Student: Which surface of prophage minor tail protein Z (GPZ) does this 93-residue minibinder cover?

The target is: MSSKTIKMQIRSYRKLIGDLRAIDERTAKAIKATVKDIKARAPSWISKAVVGVYNINKSEVTPASSSARRPQKKAASVRVSGETIDSIAITYMGRRLTPTHFDMKPKQRPWRSTKDERGRTVKRAKPYTVTAEIKGQRKGLGADVFLASSKGTGEIPFQRIGSGRTPIKAIKTLSVPQMLKNVQVEETIQGKLNEGLEERFNHHMSRQLGINIK

The starting binder is: MRRFRRGRDVVVFPVRLSPAFLLVMLPVIFRFSGRPDPRLLARILRRLRELLRFTREERRELLRILRRFRRDYGEFFRELRRFMRRVERRQRR

The predicted pose of the binder on its target:
């Protein structure tokens, strides 16, 4: 659908919703309650859609409670805005994630214990390849990728930037906002939103009218 | 979609309404809101026709269904819902 066609549809939706609200003030109240319900339910639908495509725990993409101010505990934070059906928007914010969020293996540098010349136990590195499964297929992160601790973190993957031992850079993949740009994820979410809008509007209109609407 | 430009990725995810969902709302509203102004109904249905890009045949069918609104509310709503399901199926192809 072209950008010009999308803008024309947005204006037509606004006019249509205005006409629907003008029919009855109980309709306006039902629409408002529906918006409130969608805003509360949408983050769960979004996290379910993301984990259907990406190999990340649902708990990491599910926002904390609406009062949460701790984006570091979650892969993303969410803000839901809008007071009318045509203005609902869901804003996800998040930094790019390390591969540790996508079933990285090994989770830490492997070691073996050996003896030195004096019979003292020492640890020696074992060979390993760092892999992760972002979407449905496990892949290596590169032959020169290694695990190391960073201050305040567990072991994460790094890569050398040049031919030398330094400088190094932590490996980043994608963010939750980038996962939401996936076409299949977006289409799933929009389907759930429209299904939910219909169901919740029928529910709230039933309550405003004191009847049972199928 | 937009980025915040603070070292974090951002997506703004607007709800994109299906025109068919809004048309399904009409039977509920009209059945229980009394006798809505026919001019307002006609304006609403005209906006829906514009959004859905009805074929010439679909426009004729919609007009036929619209005329029943005053004579038989139950049948009007059933026919309108069936009509919209047919239009949605055509548009998914």
């Amino acid at each position: 659908m072209s950008s010009k066609t999308i803008k024309m549809q947005i204006r037509s939706y606004r006019k249509l919703i205005g006409d629907l609200r003008a029919i009855d003030e109980r309709t306006a109240k039902a629409i408002k309650a529906t918006v409130k319900d969608i805003k509360a339910r949408a983050p769960s639908w979004i996290s379910k859609a993301v984990v259907g495509v990406y190999n990340i725990n649902k708990s990491e993409v599910t926002p904390a409670s609406s009062s949460a101010r701790r984006p570091q505990k979650k892969a993303a934070s969410v803000r839901v805005s809008g007071e009318t059906i045509d203005s609902i928007a869901i804003t996800y914010m998040g930094r790019r994630l390390t591969p540790t969020h996508f079933d990285m293996k090994p989770k830490q540098r492997p070691w073996r214990s050996t003896k030195d010349e004096r019979g003292r136990t020492v640890k020696r590195a074992k060979p390993y390849t760092v892999t992760a499964e972002i979407k449905g297929q496990r892949k290596g992160l590169g032959a020169d990728v290694f695990l190391a601790s960073s201050k305040g973190t567990g072991e994460i993957p790094f890569q050398r930037i040049g031919s030398g031992r330094t400088p190094i850079k932590a490996i980043k993949t994608l963010s939750v906002p980038q996962m939401l740009k996936n076409v299949q994820v977006e289409e799933t979410i929009q389907g759930k939103l429209n299904e939910g809008l219909e169901e919740r509007f029928n529910h709230h209109m039933s309550r405003q009218l004191g009847i049972n609407i199928k | 979609m937009r980025r915040f430009r603070r070292g974090r990725d951002v997506v703004v995810f607007p709800v994109r309404l299906s025109p068919a969902f809004l048309l399904v709302m009409l039977p509920v509203i009209f059945r229980f809101s009394g006798r809505p102004d026919p001019r307002l109904l006609a304006r609403i249905l005209r906006r829906l026709r514009e959004l859905l890009r009805f074929t010439r045949e679909e426009r004729r069918e919609l007009l036929r269904i619209l005329r029943r609104f005053r004579r038989d509310y139950g049948e009007f709503f059933r026919e309108l819902r069936r009509f919209m399901r047919r239009v949605e199926r055509r548009q998914r192809r």

Tutor: The site spans several helices, a strand and nearby loops, mixing hydrophobic and polar side chains. All structures and binding effects here are predictions, not measurements.

Student: Tell me whether the swaps D9V, F30Q and L40S affect how the binder binds.

Tutor: They seem to: predicted binding weakens. A loop loses a charge, and helices 1 and 2 trade hydrophobic side chains for polar ones. Neither design docks reliably, so contacts cannot say why.

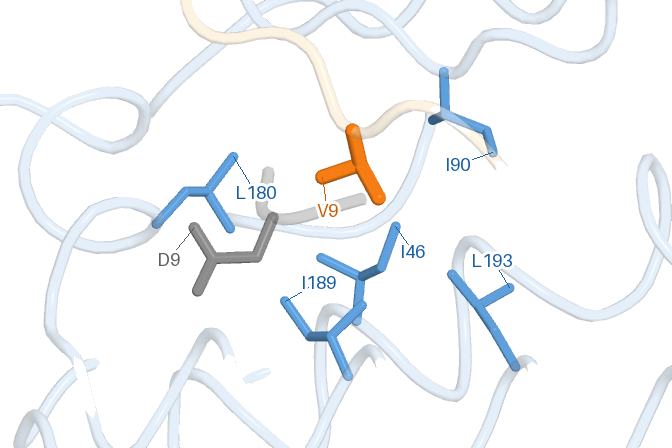
D9V near target I46, I90 and L180, with the old binder laid onto the new pose; old side chains are gray, new ones orange and target residues blue. Here and below, any dashes link polar atoms that lie close in one sampled model; the text goes by what most predictions agree on, which may be fewer bonds.

Student: Will the target be bound less tightly after L26D, F32K and R53K?

Tutor: Yes, less tightly than by the starting design, the predictions say. Charges replace hydrophobic side chains in helix 1, but without a dependable pose the cause stays open.

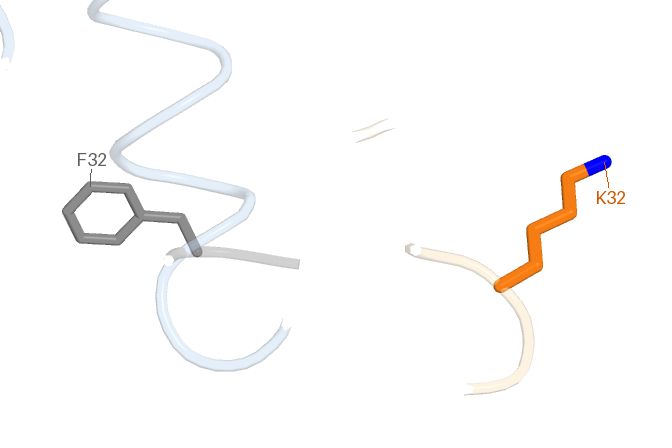
F32K, with the old binder laid onto the new pose and no target residue close enough to draw.

Student: Should the candidate with F13Y, S18D and R43V bind worse than the incumbent, our best design so far?

Tutor: Yes, it is predicted to. These swaps alter the strand, a loop and helix 2, but the binder's placement is too uncertain to blame any of them.

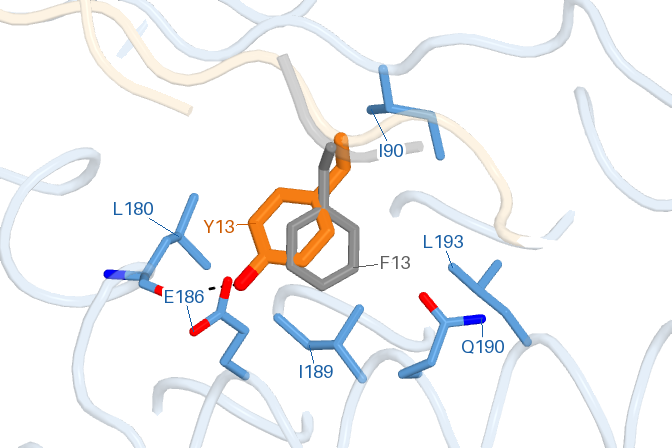
F13Y near target I90, L180 and I189.

Student: Tell me whether R8Q, V11T and V15M affect binding.

Tutor: They don't appear to: predicted binding is about the same. These loop and strand swaps leave the docking unresolved, and the starting design remains the incumbent.

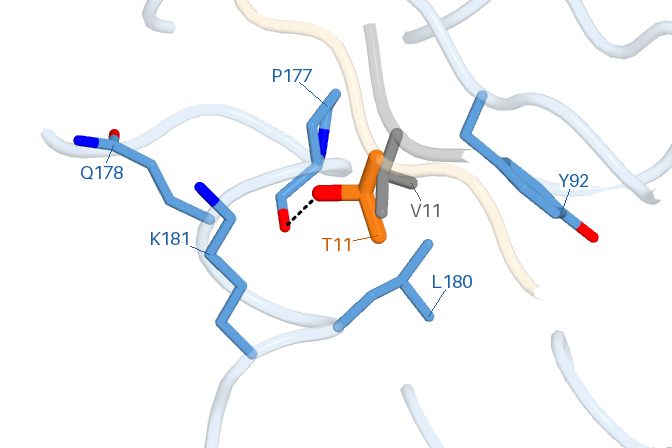
V11T near target Y92, P177 and L180.

Student: Will the target be bound less tightly after R16Q?

Tutor: No, more tightly in the prediction, so R16Q is carried forward. The binder now has a credible pose, although its loop residue Q16 only grazes target Y13, I85, D86 and L197. Removing a long, positive side chain may matter more than anything glutamine adds.

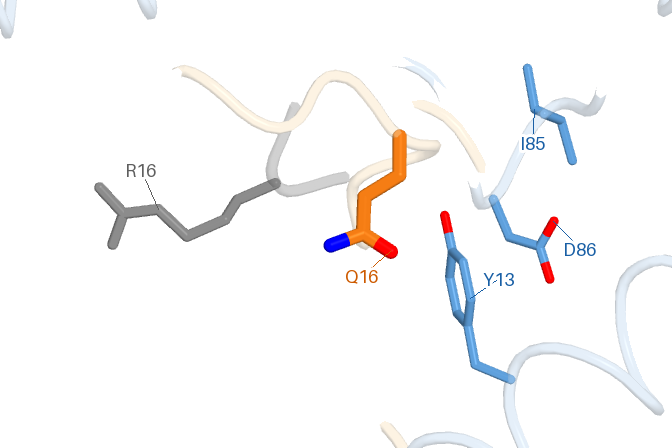
R16Q near target Y13, I85 and D86, with the old binder laid onto the new pose.

Student: May I ask whether the I44H candidate should bind worse than this incumbent?

Tutor: Yes, far worse by prediction. In helix 2, I44 rests against target L16, D19 and I23; with histidine, the reliable pose disappears. A polar ring probably fits this largely hydrophobic patch poorly.

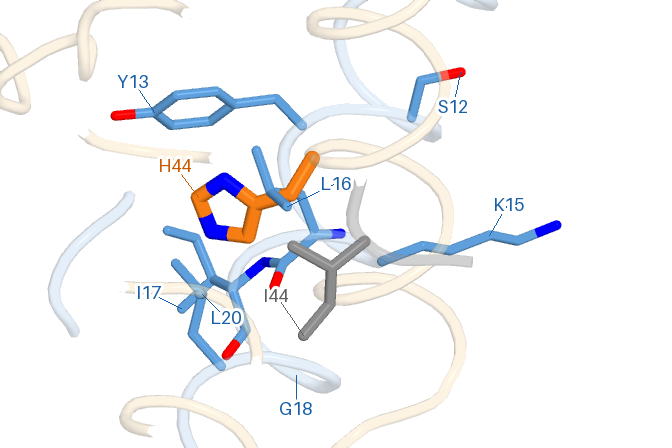
I44H near target L16 and L20, with the variant laid onto the earlier design's pose.

Student: Do V11A, F13V and L23F affect binding?

Tutor: They seem to: predicted binding improves, and all are kept. Binder positions 11 and 13 retain their backbone hydrogen bonds to target Y92 and I90. A11 still meets target P177 and L180 but loses K181, while position 13 switches from target L180 and I189 to I46 and Y92.

Binder Q16 gains hydrogen bonds to target Q190 and N194, though binder V15 loses its bond to target I88. Smaller side chains may seat the strand better, but no swap is isolated. Binder position 23 has no lasting contact either way.

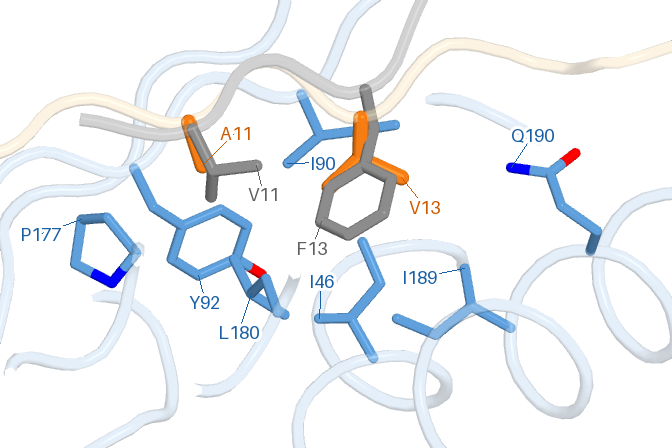
F13V and V11A near target I46, Y92, P177 and L180.

Student: Will the target be held less tightly after D9S, M25L and I44V?

Tutor: Yes, the modelled hold is far weaker, and the pose shifts. Binder M25 lies against target L20 and F201, whereas leucine only brushes F201. Binder V44 loses isoleucine's packing on target L16, D19, L20 and I23. Since S9 keeps hydrogen bonds to target G94 and S175, the shortened helix side chains are likelier causes.

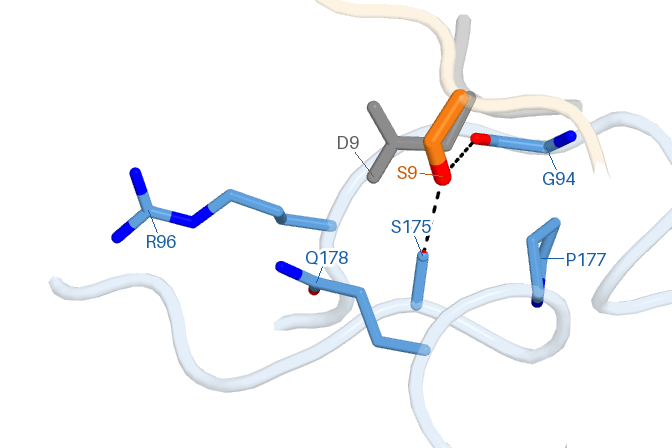
D9S near target G94, S175 and P177.

Student: Should the V10I, L17I and S18Y candidate bind worse than the incumbent?

Tutor: Yes, it is expected to. Binder position 10 still meets target M93, while position 17 keeps target I85 and trades Y13 for L197. The new tyrosine reaches target I10 and Y13, but binder positions 16 and 18 lose their hydrogen bonds to target N194, which may outweigh the added packing.

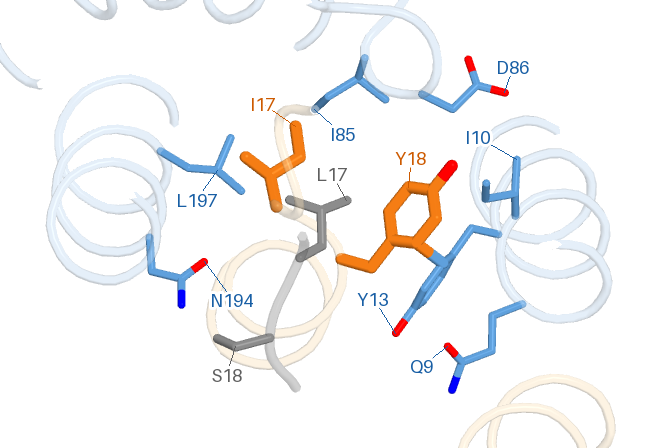
L17I and S18Y near target Y13, I85, N194 and L197.

Student: Tell me whether F21Y, M25W and L26I affect binding.

Tutor: They seem to: computed binding improves, giving a new incumbent. In helix 1, W25 gives up target L20 but spreads across F201, N202, M205 and I213. Binder Y21 leaves target I85 and L197 and forms hydrogen bonds with E198 and N202; the tryptophan also bonds to N202. Binder position 26 stays on target L20.

Aromatic rings bearing polar groups plausibly suit this mixed surface, though the swaps share the credit.

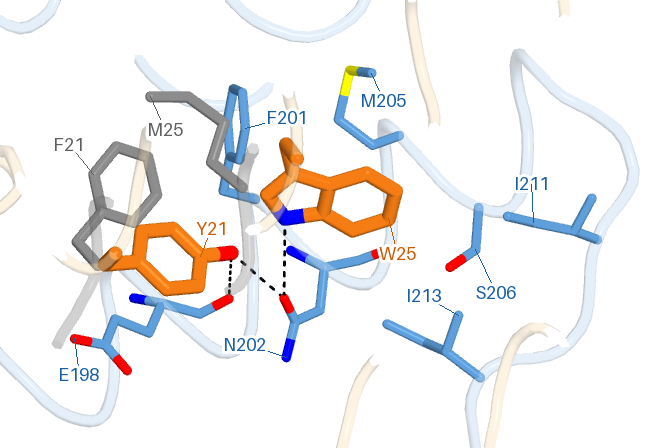
M25W and F21Y near target E198, F201, N202 and M205.

Student: Will the target be bound less tightly after R8G and D9N?

Tutor: No, tighter binding is predicted, and both are carried forward. Binder R8 sits near the likewise positive target R95; glycine removes that charge and makes a backbone hydrogen bond to target S175. Binder position 9 keeps its backbone bond to target G94, while its packing moves from S175 and P177 to G94 and R95. Relieved repulsion may contribute, but neither swap is tested alone.

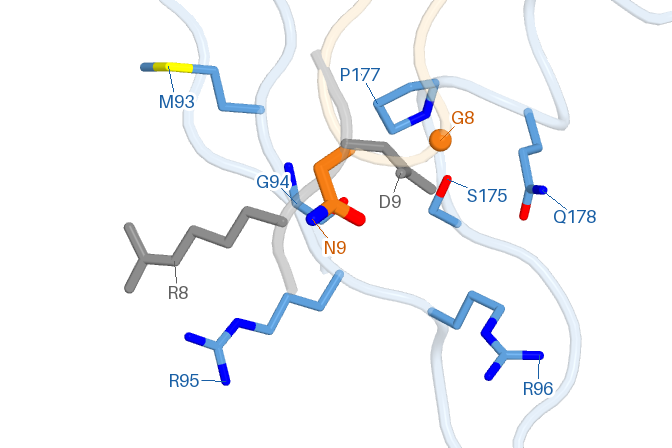
D9N and R8G near target G94, R95 and S175.

Student: In deciding what to keep, should we expect L17K to bind worse than the incumbent?

Tutor: Yes, worse in the prediction. Binder L17 nestles among target I85, L197, E198 and F201, with backbone hydrogen bonds to Y13 and I85. Lysine gains a salt bridge to target E198 but loses those bonds and the I85 and F201 packing. The charge pair apparently cannot replace a hydrophobic anchor.

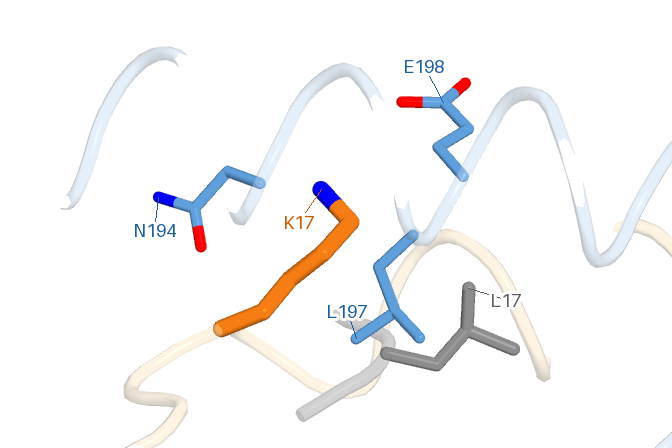
L17K near target N194, L197 and E198, with the old binder laid onto the new pose.

Student: Do W25Y and F32E affect binding?

Tutor: They seem to: predicted binding weakens sharply. Binder Y25 keeps tryptophan's packing partners and hydrogen-bonds to target N202, while E32 loses phenylalanine's contact with target L209 and I211. A charge beside those hydrophobic residues is the likelier problem, though tyrosine is not cleared.

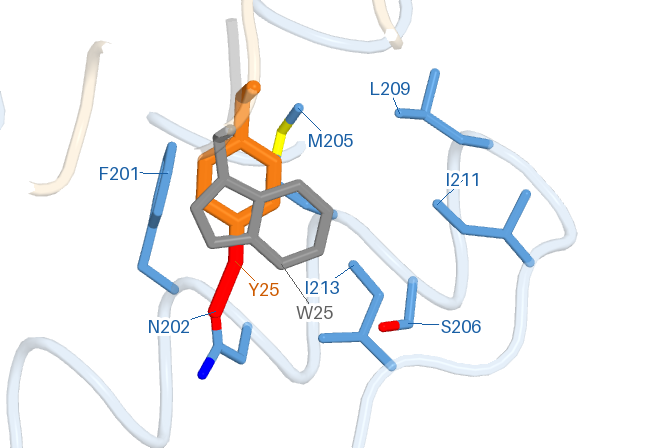
W25Y near target F201, N202, M205 and I213.

Student: Will the target be bound less tightly after R2I, V10E and V24Y?

Tutor: Yes, far less tightly, as modelled. Binder I2 picks up target E186, position 24 stays without a stable contact, and E10 keeps target M93 while adding T91. Elsewhere, binder A11 and F77 lose target L180 and I213 respectively, and binder R81 loses its salt bridge to target E198. Glutamate may suit the strand less than valine does, but the contacts single out no culprit.

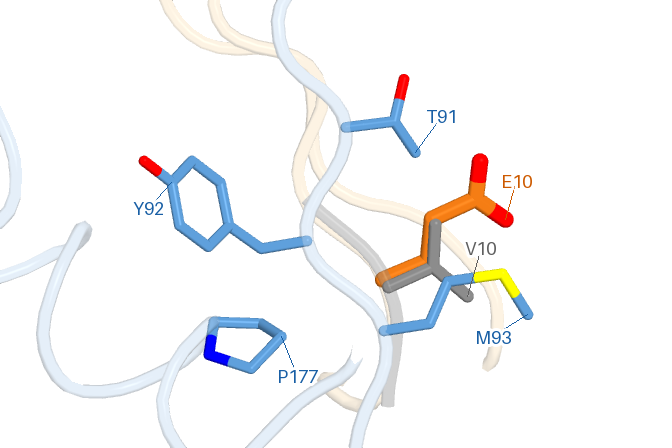
V10E near target T91, Y92 and M93.

Student: Should F32G alone bind worse than the incumbent?

Tutor: Yes, far worse by prediction. The backbone hydrogen bond to target R26 survives, but packing on L209 and I211 vanishes, as it does with glutamate. That suggests the hydrophobic side chain matters; glycine may also loosen helix 1.

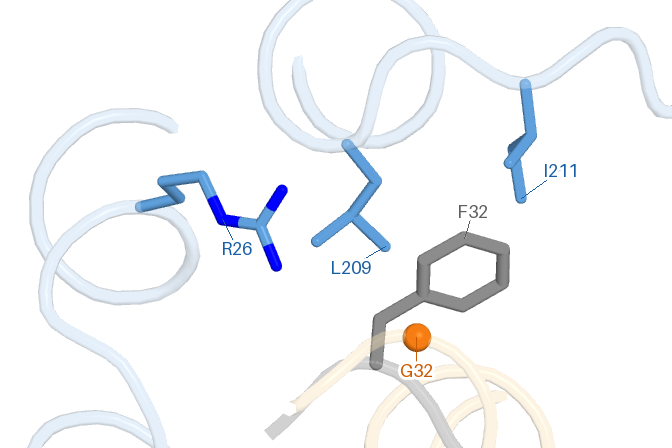
F32G near target R26, L209 and I211.

Student: Tell me whether W25L affects binding.

Tutor: It seems to: computed binding weakens greatly. Leucine reaches target F201 and I213 but not N202 or M205, and binder L17 loses its backbone bond to target I85. Leucine is probably too small to cover the patch that tryptophan spans.

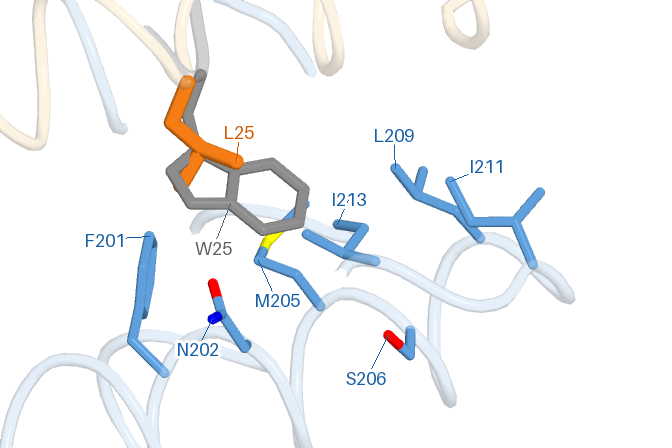
W25L near target F201, N202, M205 and I213.

Student: Will the target be held less tightly after V12A?

Tutor: Yes, the predicted hold is much weaker. Binder V12 only skims target A89, I90 and T91, and alanine still skims I90 and T91, so contacts don't explain a loss this large. Valine's stronger preference for strands might help keep the backbone in shape.

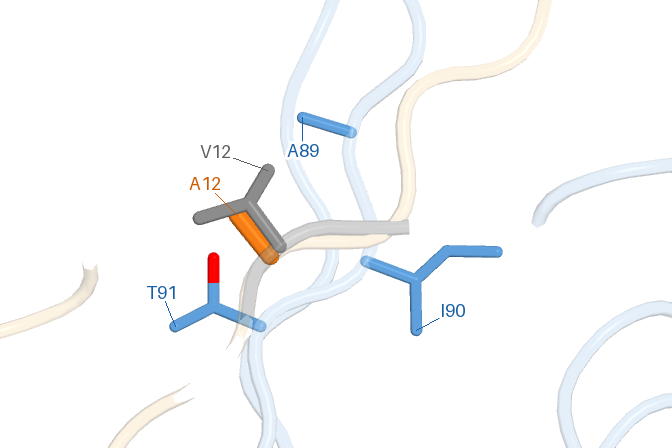
V12A near target A89, I90 and T91.

Student: Which design comes out best overall?

Tutor: The one carrying R8G, D9N, V11A, F13V, R16Q, F21Y, L23F, M25W and L26I. It is predicted to bind far better than the start, with a confidently modelled interface.

Its sequence is: MRRFRRGGNVAVVPVQLSPAYLFVWIPVIFRFSGRPDPRLLARILRRLRELLRFTREERRELLRILRRFRRDYGEFFRELRRFMRRVERRQRR

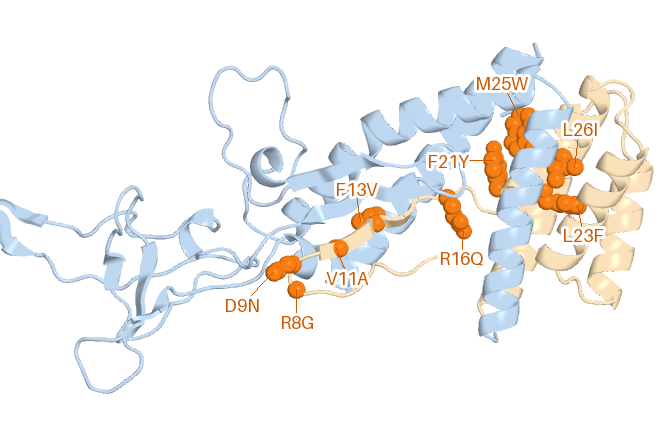
The final complex, with the target pale blue, the binder pale orange and side chains that differ from the start as orange spheres.

Student: So what does this target want from a binder?

Tutor: The predictions favor a binder strand that pairs with the backbone of target I88, I90 and Y92, with compact side chains at 11 and 13 and valine kept at 12. In the flanking loops they favor uncharged residues at 8, 9 and 16, and leucine at 17 against target I85 and L197.

On the binder's helices, they favor a broad aromatic at 25 over target F201 and M205, tyrosine at 21 beside target E198, phenylalanine at 32 against target L209 and I211, and isoleucine at 44 against target L16, L20 and I23. The preferences at 8, 9, 11, 13 and 21 are less certain, since they come from grouped swaps.

They disfavor arginine at 16, lysine at 17, histidine at 44, and trimming the binder's side chains to alanine at 12, leucine at 25 or glycine at 32.